The starting design was a nanobody set against a largely helical face of EngB, a probable GTP-binding protein from Streptococcus thermophilus. All structures and outcomes here were computed, and none was confirmed by experiment.

Target: MTEEQVLNTHNAEILLSAANKSHYPQDDLPEVALAGRSNVGKSSFINTLLGRKNLARTSGKPGKTQLLNFYNIDDKLRFVDVPGYGYARVSKKERAKWGKMIEEYLVTRDNLRVVVSLVDLRHEPTQDDIQMYEFLKYYEIPVIVVATKADKIPRGKWNKHESIIKKKLNFDKNDHFIVFSSVTRDGYDEAWDTILAEL

Starting nanobody: QVQLQESGGGLVQAGGSLRLSCAASGRTASYYDRAWFRQTPGKEREFVAAITGIRGRTLYADSVKGRLTISRGNAKNTVSLQMNVLKPDDTAVYYCAAYWFTLFGDGEYWGQGTQVTVSS

This is the structural model for those sequences.
């Protein structure tokens, strides 16, 4: 037995895209969902963790239907890329459909083990970030908060920015908070260790 | 958005039973929390019972424990309140409520109410 039962993260590929539960994979593999505002660096986070350049792509065309994207990782777990929230330019009807799709997955999916909720270390959490965190807490869904773009903040100020974010979120001390940069790979090992512990 | 419709109210003698039902229509989800409240004239609405959407956990006001039972029905998005051993003090308008918590906000919906009258 190896000392480590480590995922082969190089063995990662897109599996499917889903708009509702009838599309979800029908097995027992554990799932990690990744959520955040558009442009928070979610695609960069996914690609960094998987050692890939362009596996996950930024979705961004206004009015285009957004789907849940399932990535199969070494036949041992999945990442589920949740479409970014906080679009100001989509219709109320489209937001409602989109919200229902995401909420159905998060609340009813038995395979879901943990949500990585991405926020930007440079800024206070937006109301959408707060709503996502409160949604996950309300439904008792395990959450890891990852503050991205740490390379944009001098290291001596990381604790200050983290404290501001935690205060704004009313952060539960029992949850995990990780400072991360896809550029420097700060937080890479911590992110994997924390994710794997929640499976 | 969500519309709630109560039914099953009426007149009953003390010691009797009624079953209230609340159907939801519109943009609904099975995981919304549902509740019953009641109100007598000149008083504020008082909590009666609730059932959570995900885990089906129930909560009751002390005044109704052991006599009233909240449950989810077989019909889509229906919640029931089985009312046993009714007392004149149970006379009120009964309202059902749904509490939604979504990625875009939270709030509540209320039905129009159904009258329950318990004669002595």
């Amino acid at each position: 037995m190896t000392e480590e039962q480590v995922l082969n993260t190089h063995n990662a590929e897109i599996l499917l895209s889903a708009a509702n539960k009838s599309h979800y994979p029908q097995d027992d593999l554990p799932e990690v969902a990744l959520a955040g505002r558009s442009n928070v660096g979610k695609s960069s986070f996914i690609n960094t963790l998987l050692g890939r350049k362009n596996l996950a792509r930024t979705s961004g065309k206004p009015g285009k239907t957004q789907l849940l994207n399932f990535y199969n990782i070494d036949d041992k777990l999945r990442f589920v890329d949740v479409p970014g929230y906080g679009y100001a330019r989509v219709s109320k009807k489209e937001r409602a459909k989109w919200g229902k799709m995401i909420e159905e997955y998060l609340v009813t999916r038995d395979n879901l083990r943990v949500v990585v909720s991405l926020v930007d270390l440079r800024h206070e959490p937006t109301q959408d970030d707060i709503q996502m965190y409160e949604f996950l807490k309300y439904y008792e869904i395990p959450v890891i908060v990852v503050a991205t773009k740490a390379d944009k903040i001098p290291r001596g100020k990381w604790n200050k920015h983290e404290s501001i974010i935690k205060k704004k979120l009313n952060f539960d001390k029992n949850d995990h908070f990780i400072v991360f940069s896809s550029v420097t790979r700060d937080g890479y090992d911590e992110a994997w260790d924390t994710i794997l512990a929640e499976l | 958005q969500v519309q709630l419709q109560e039914s099953g109210g009426g007149l009953v003698q003390a010691g009797g039973s009624l079953r209230l039902s609340c159907a939801a229509s519109g943009r609904t989800a099975s995981y919304y929390d549902r509740a019953w409240f009641r109100q007598t004239p000149g008083k504020e609405r008082e909590f009666v019972a609730a059932i959570t959407g995900i885990r089906g956990r129930t909560l009751y006001a002390d005044s109704v424990k052991g006599r009233l039972t909240i449950s989810r029905g077989n019909a889509k998005n229906t919640v029931s309140l089985q009312m046993n051993v009714l007392k004149p003090d149970d006379t009120a308008v009964y309202y059902c409520a749904a509490y939604w918590f979504t990625l875009f906000g939270d709030g509540e919906y209320w039905g129009q109410g159904t009258q329950v009258t318990v004669s002595s």

Numbering runs sequentially along each chain, without an antibody scheme. In CDR3, Leu103 lay among the target's Ile102, Glu103, Met132 and Phe135, flanked by the nanobody's Phe101 and Phe104. CDR1 hydrogen-bonded to target Glu103 and Tyr138, while CDR2 reached target Val107, Tyr139 and Glu140.

## Mutant 1

In Gly53Phe + Arg55Lys + Trp100Arg, only Arg55 had made steady contact, a salt bridge to target Glu140. The mutant was predicted to bind more tightly and became the current lead. Lys55 kept the bridge, Phe53 covered target Val107 and Tyr139, and Arg100 paired with target Glu103. Either the added hydrophobic contact or the new charge pair could explain the gain.

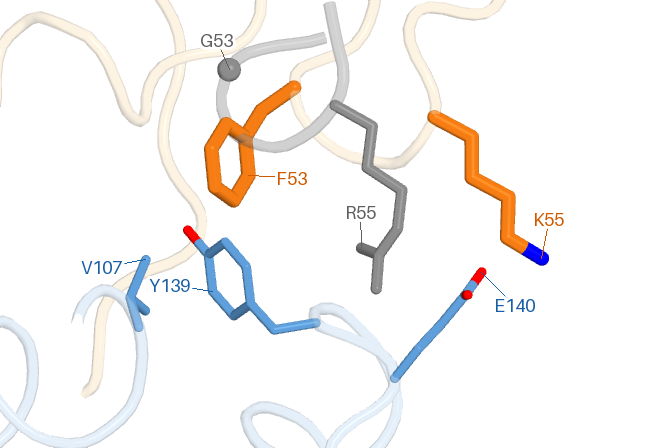
Arg55Lys and Gly53Phe near target Val107, Tyr139 and Glu140, with old side chains gray, new ones orange and target residues blue. These views use one predicted model apiece and draw its polar contacts as dashes; some don't hold up in repeat predictions, and the text doesn't count them.

## Mutant 2

Ala29Ile + Arg34Val + Ile54Val + Gly56Asn changed three noncontacting residues and Ile54, which rested against target Tyr139 and Glu140. The modelled interface improved, and all four were kept. Val54 held the same partners and the others gained none, so the contacts left this unexplained.

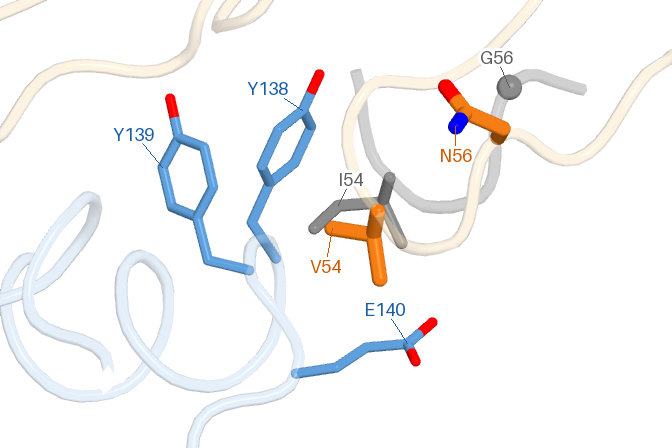
Ile54Val and Gly56Asn beside target Tyr138, Tyr139 and Glu140.

## Mutant 3

Val54Ala + Lys55Arg + Leu103Ile altered two neighbours of target Glu140, plus the leucine nestled against target Trp98, Ile102, Glu103, Met132 and Phe135. Predicted affinity was far lower, and the nanobody could not be placed reliably. Arg55 had been tolerated earlier, so suspicion fell on the smaller Ala54 or the beta-branched Ile103.

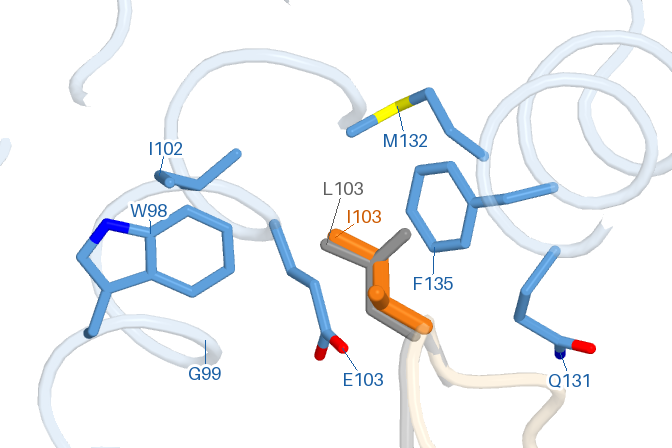
Leu103Ile among target Trp98, Ile102, Glu103, Met132 and Phe135.

## Mutant 4

Phe101Leu + Phe104Leu + Glu108Leu replaced a ring spanning target Gln131, Glu134, Phe135, Tyr138 and Tyr139, another against target Arg95 and Gly99, and a noncontacting glutamate. This mutant outperformed the current lead in silico and replaced it. Leu101 retained target Tyr138 and the backbone hydrogen bond to Tyr139, Leu104 retained target Arg95, and Thr102 settled against target Glu103. With both leucines touching less, the contacts offered no clear reason.

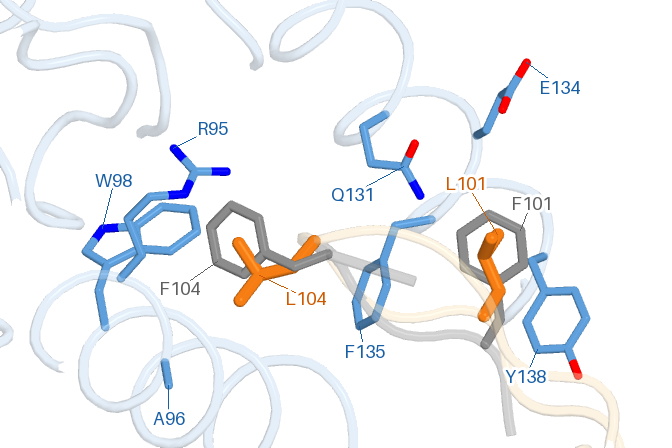
Phe101Leu and Phe104Leu with target Arg95, Glu134, Phe135 and Tyr138.

## Mutant 5

Leu103Met + Leu104Ile + Gly105Lys changed the central leucine, its neighbour against target Arg95, and a glycine grazing target Gln131. The modelled interface deteriorated sharply, leaving no trustworthy pose. The loop tip may have needed leucine's shape, a flexible glycine, or both.

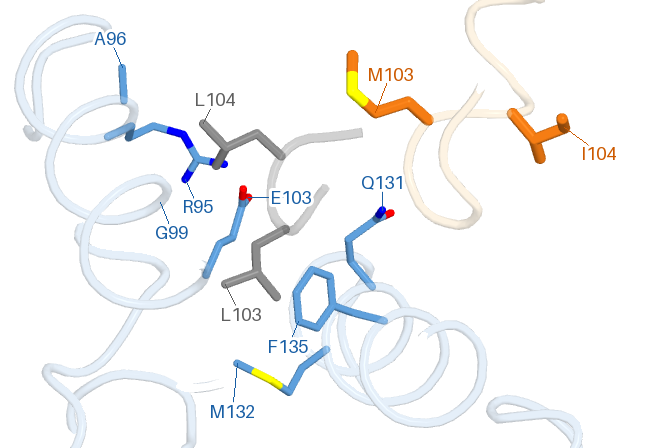
Leu103Met and Leu104Ile, overlaid on the earlier pose, near target Arg95, Glu103 and Phe135.

## Mutant 6

In Tyr99Gly + Leu104Phe + Asp106Pro, Tyr99 had leaned on target Tyr138, Leu104 had met target Arg95, and Asp106 had no partner. Much weaker binding was predicted. Phe104 spread across target Arg95, Ala96, Trp98 and Gly99, but the new glycine scarcely reached Tyr138, and Thr102 lost its hold on target Glu103 and Gln131. Removing the tyrosine plausibly cost both packing and loop support.

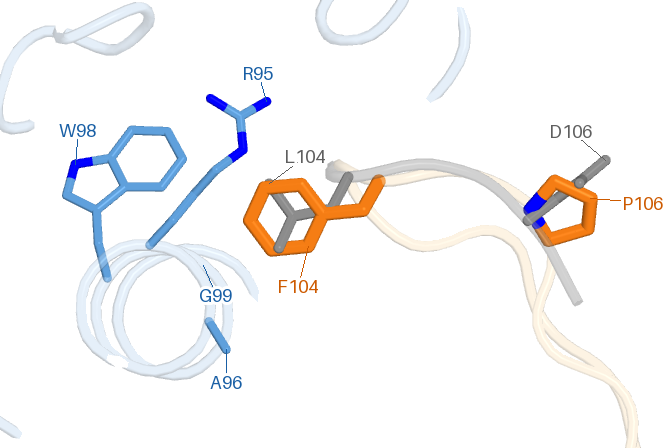
Leu104Phe and Asp106Pro near target Arg95, Ala96, Trp98 and Gly99.

## Mutant 7

Arg57His + Arg100Ile + Gly105Ser replaced arginines paired with target Glu140 and Glu103, respectively, and the glycine near target Gln131. Predicted affinity was lower. Both salt bridges vanished, the likely cause, and Ile100 only brushed target Tyr139.

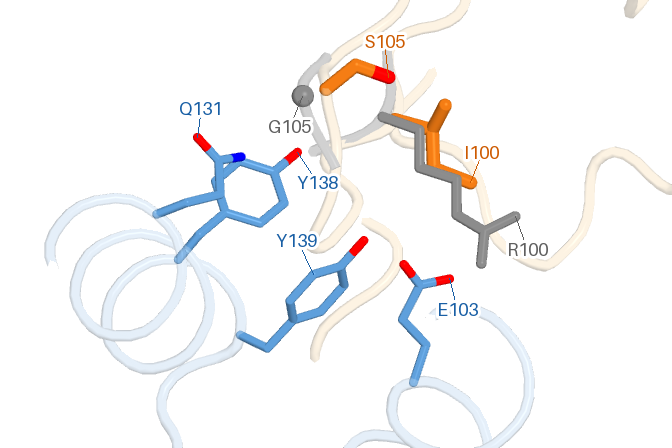
Arg100Ile and Gly105Ser with target Glu103, Gln131 and Tyr139.

## Mutant 8

Val54Leu + Lys55Ala + Leu101Pro + Thr102Ser altered the CDR2 pair beside target Glu140 and two residues whose backbones bonded to target Tyr139 and Gln131. The set was predicted to be very harmful, and no dependable pose emerged. Proline, rigid and lacking an amide hydrogen, may have disrupted the backbone bonding, though it was not tested alone.

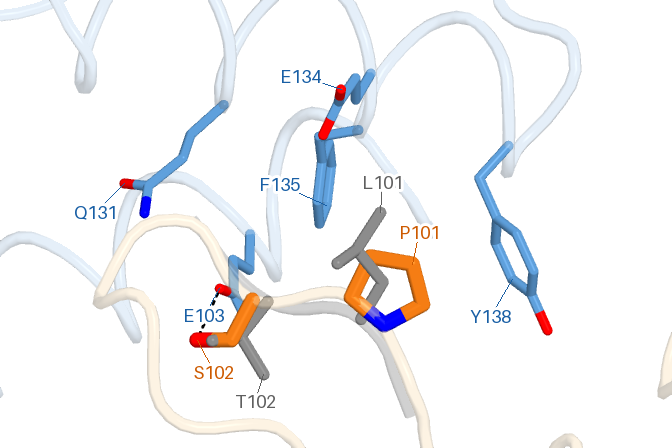
Leu101Pro and Thr102Ser near target Glu103, Gln131 and Tyr138.

## Mutant 9

Phe53Tyr + Lys55Gly + Tyr99Glu + Leu104Phe changed the ring over target Val107 and Tyr139, a lysine now just skimming target Glu140, and the partners of target Tyr138 and Arg95. It underperformed badly in silico, with its placement uncertain. Trading Tyr99 for an acid beside an aromatic patch was one plausible cause.

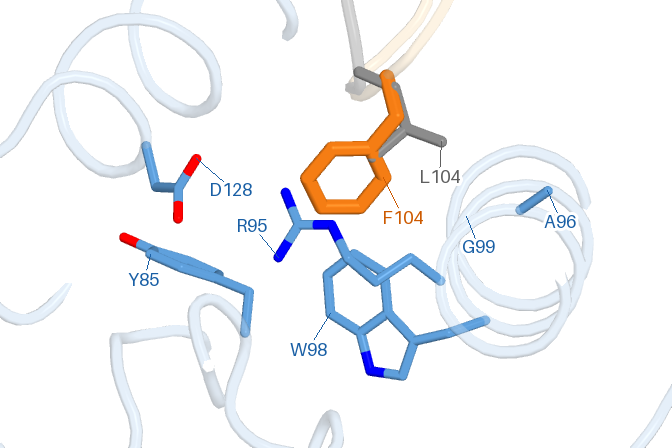
Leu104Phe near target Arg95, Trp98 and Gly99.

## Mutant 10

Val34Ile + Phe53Ile + Asn56Asp + Gly107Glu involved one contacting residue, Phe53, against target Val107 and Tyr139. Predicted affinity was about the same, and the current lead stayed. Ile53 shifted onto target Tyr138 and Tyr139 while the others remained unengaged, suggesting that an aliphatic side chain could stand in for the ring.

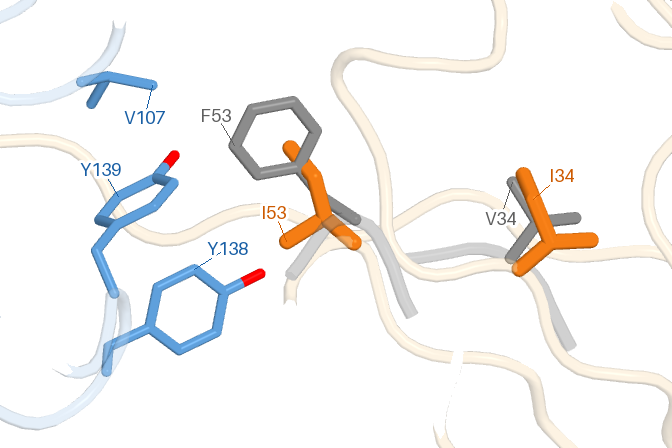
Phe53Ile and Val34Ile with target Val107, Tyr138 and Tyr139.

## Mutant 11

Lys55Leu + Tyr99Lys + Leu101Arg + Leu103Gln replaced the lysine near target Glu140, two partners of target Tyr138, and the central leucine. The mutant was predicted to bind far more weakly and found no convincing position. Polar and charged groups probably suited this hydrophobic surface poorly.

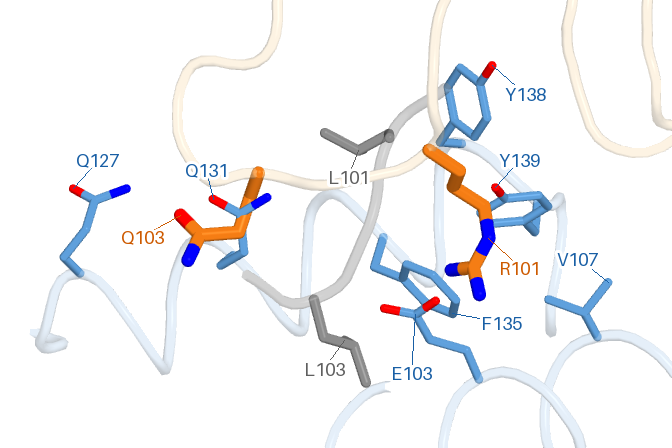
Leu103Gln and Leu101Arg, overlaid on the earlier pose, near target Glu103, Phe135 and Tyr138.

## Mutant 12

Val34Ile + Phe53Arg + Asp106Pro changed two noncontacting residues and the ring covering target Val107 and Tyr139. The modelled interface deteriorated greatly. Arg53 lay along target Tyr138 and Tyr139 and bonded to the Tyr138 backbone, but Val54 lost Tyr139 and Thr102 lost target Glu103. A hydrogen bond seemingly could not replace hydrophobic cover here.

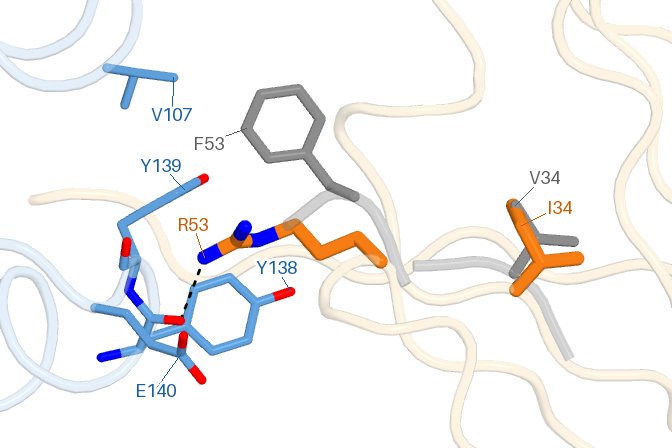
Phe53Arg and Val34Ile with target Val107, Tyr138, Tyr139 and Glu140.

## Mutant 13

In Leu104Phe + Asp106Pro + Gly107Glu, only Leu104 had touched the target, at Arg95. Predicted affinity was higher, and this became the current lead. Phe104 reached target Arg95, Trp98 and Gly99, perhaps offsetting the loss of Thr102's contacts with target Glu103 and Gln131. Pro106 and Glu107 stayed clear of the target. Mutant 6 shared the first two mutations, which pointed to losing Tyr99 as its problem, although Glu107 also differed.

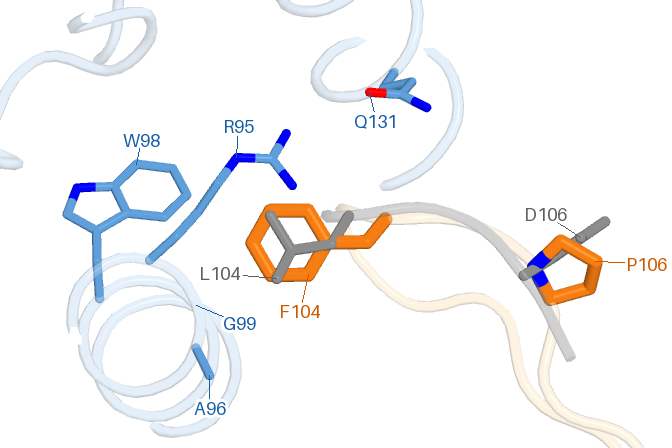
Leu104Phe and Asp106Pro near target Arg95, Trp98, Gly99 and Gln131.

## Mutant 14

Tyr31Glu + Phe53Asn + Leu101Phe replaced the partners of target Val107 and Thr108, of Val107 and Tyr139, and of Glu134 and Tyr138, respectively. The combination was predicted to be harmful. Glu31 only grazed target Tyr139, Asn53 bonded to target Tyr138, and Phe101 added target Phe135 but lost the backbone bond to Tyr139. Uncovering target Val107 probably contributed.

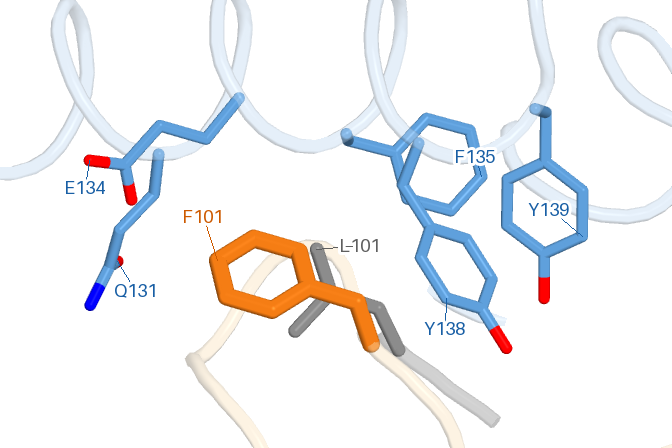
Leu101Phe against target Glu134, Phe135 and Tyr138.

## Mutant 15

Val54Met + Thr102Leu + Leu103Lys changed the valine against target Tyr139 and Glu140, a threonine lightly touching target Glu103 and Phe135, and the central leucine. Predicted affinity fell steeply, and the pose became unreliable. Burying a charge near target Ile102, Met132 and Phe135 was a likely penalty.

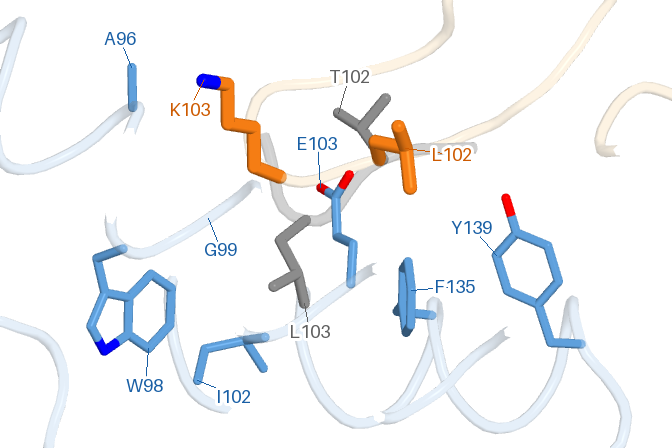
Leu103Lys and Thr102Leu, overlaid on the earlier pose, near target Ile102, Glu103 and Phe135.

## Mutant 16

Tyr31Leu + Arg100Phe + Phe104Met replaced the ring on target Val107 and Thr108, the arginine paired with target Glu103, and the ring across target Arg95, Trp98 and Gly99. It underperformed in silico. Leu31 hardly reached its partners, Met104 kept only target Arg95, and Phe100 met target Glu103 and Tyr139 without a salt bridge. Arg27 also came near target Lys100, a like charge. Any of these could have mattered.

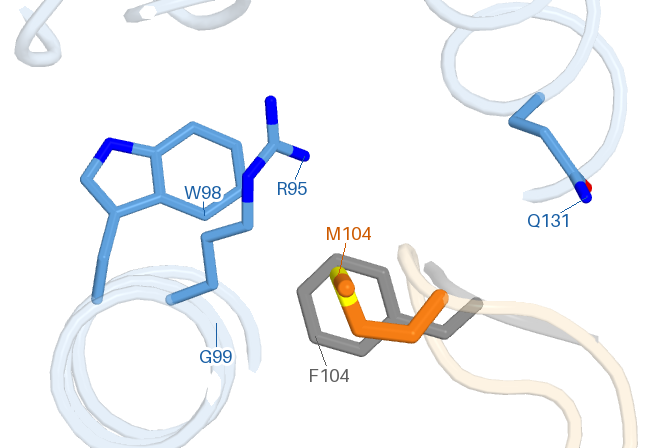
Phe104Met near target Arg95, Trp98 and Gly99.

## Mutant 17

Tyr31Trp + Val54Ile + Leu101Phe enlarged residues lying against target Val107 and Thr108, Tyr139 and Glu140, and Glu134 and Tyr138, respectively. Predicted binding was much weaker. Yet Trp31 added target Glu103 and Glu104, Ile54 kept its partners, and Phe101 added target Phe135. The contacts did not account for the loss.

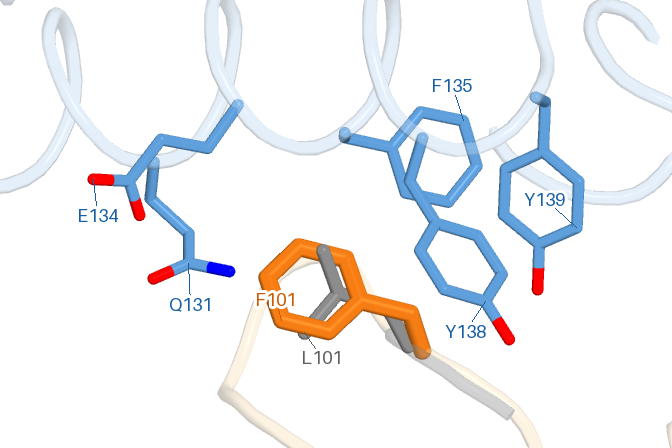
Leu101Phe with target Glu134, Phe135, Tyr138 and Tyr139.

## The final design

Mutant 13 was the best overall, with a confidently modelled interface and far higher predicted affinity than the start. It accumulated the changes of mutants 1, 2, 4 and 13, with position 104 returning to phenylalanine.

Final nanobody: QVQLQESGGGLVQAGGSLRLSCAASGRTISYYDVAWFRQTPGKEREFVAAITFVKNRTLYADSVKGRLTISRGNAKNTVSLQMNVLKPDDTAVYYCAAYRLTLFGPELYWGQGTQVTVSS

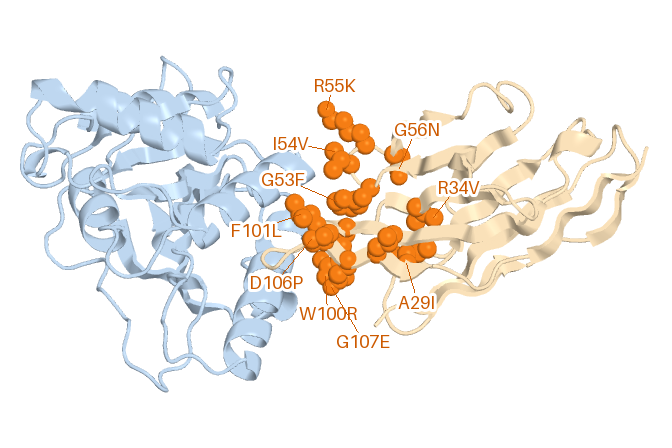
The final complex, with the target pale blue, the nanobody pale orange and side chains that differ from the start as orange spheres.

Mutations always came in groups, so single-position preferences remained inferences. The predictions favored Leu103 in the hydrophobic patch formed by target Trp98, Ile102, Met132 and Phe135, with its backbone bonded to target Glu103. Every mutant that replaced it lost a reliable pose. They also favored Tyr99 and Leu101 against target Tyr138, Asp33 hydrogen-bonded to it, Tyr31 over target Val107 and Thr108, and phenylalanine or isoleucine at 53 with Val54 against target Tyr139. Phe104 covered target Arg95, Trp98 and Gly99, though leucine also served. Arg100 and Arg57 supplied positive partners for target Glu103 and Glu140.

The predictions argued against polar or charged replacements at 53 and 103, against losing Tyr99 or those salt bridges, and against adding bulk merely to touch more of the target.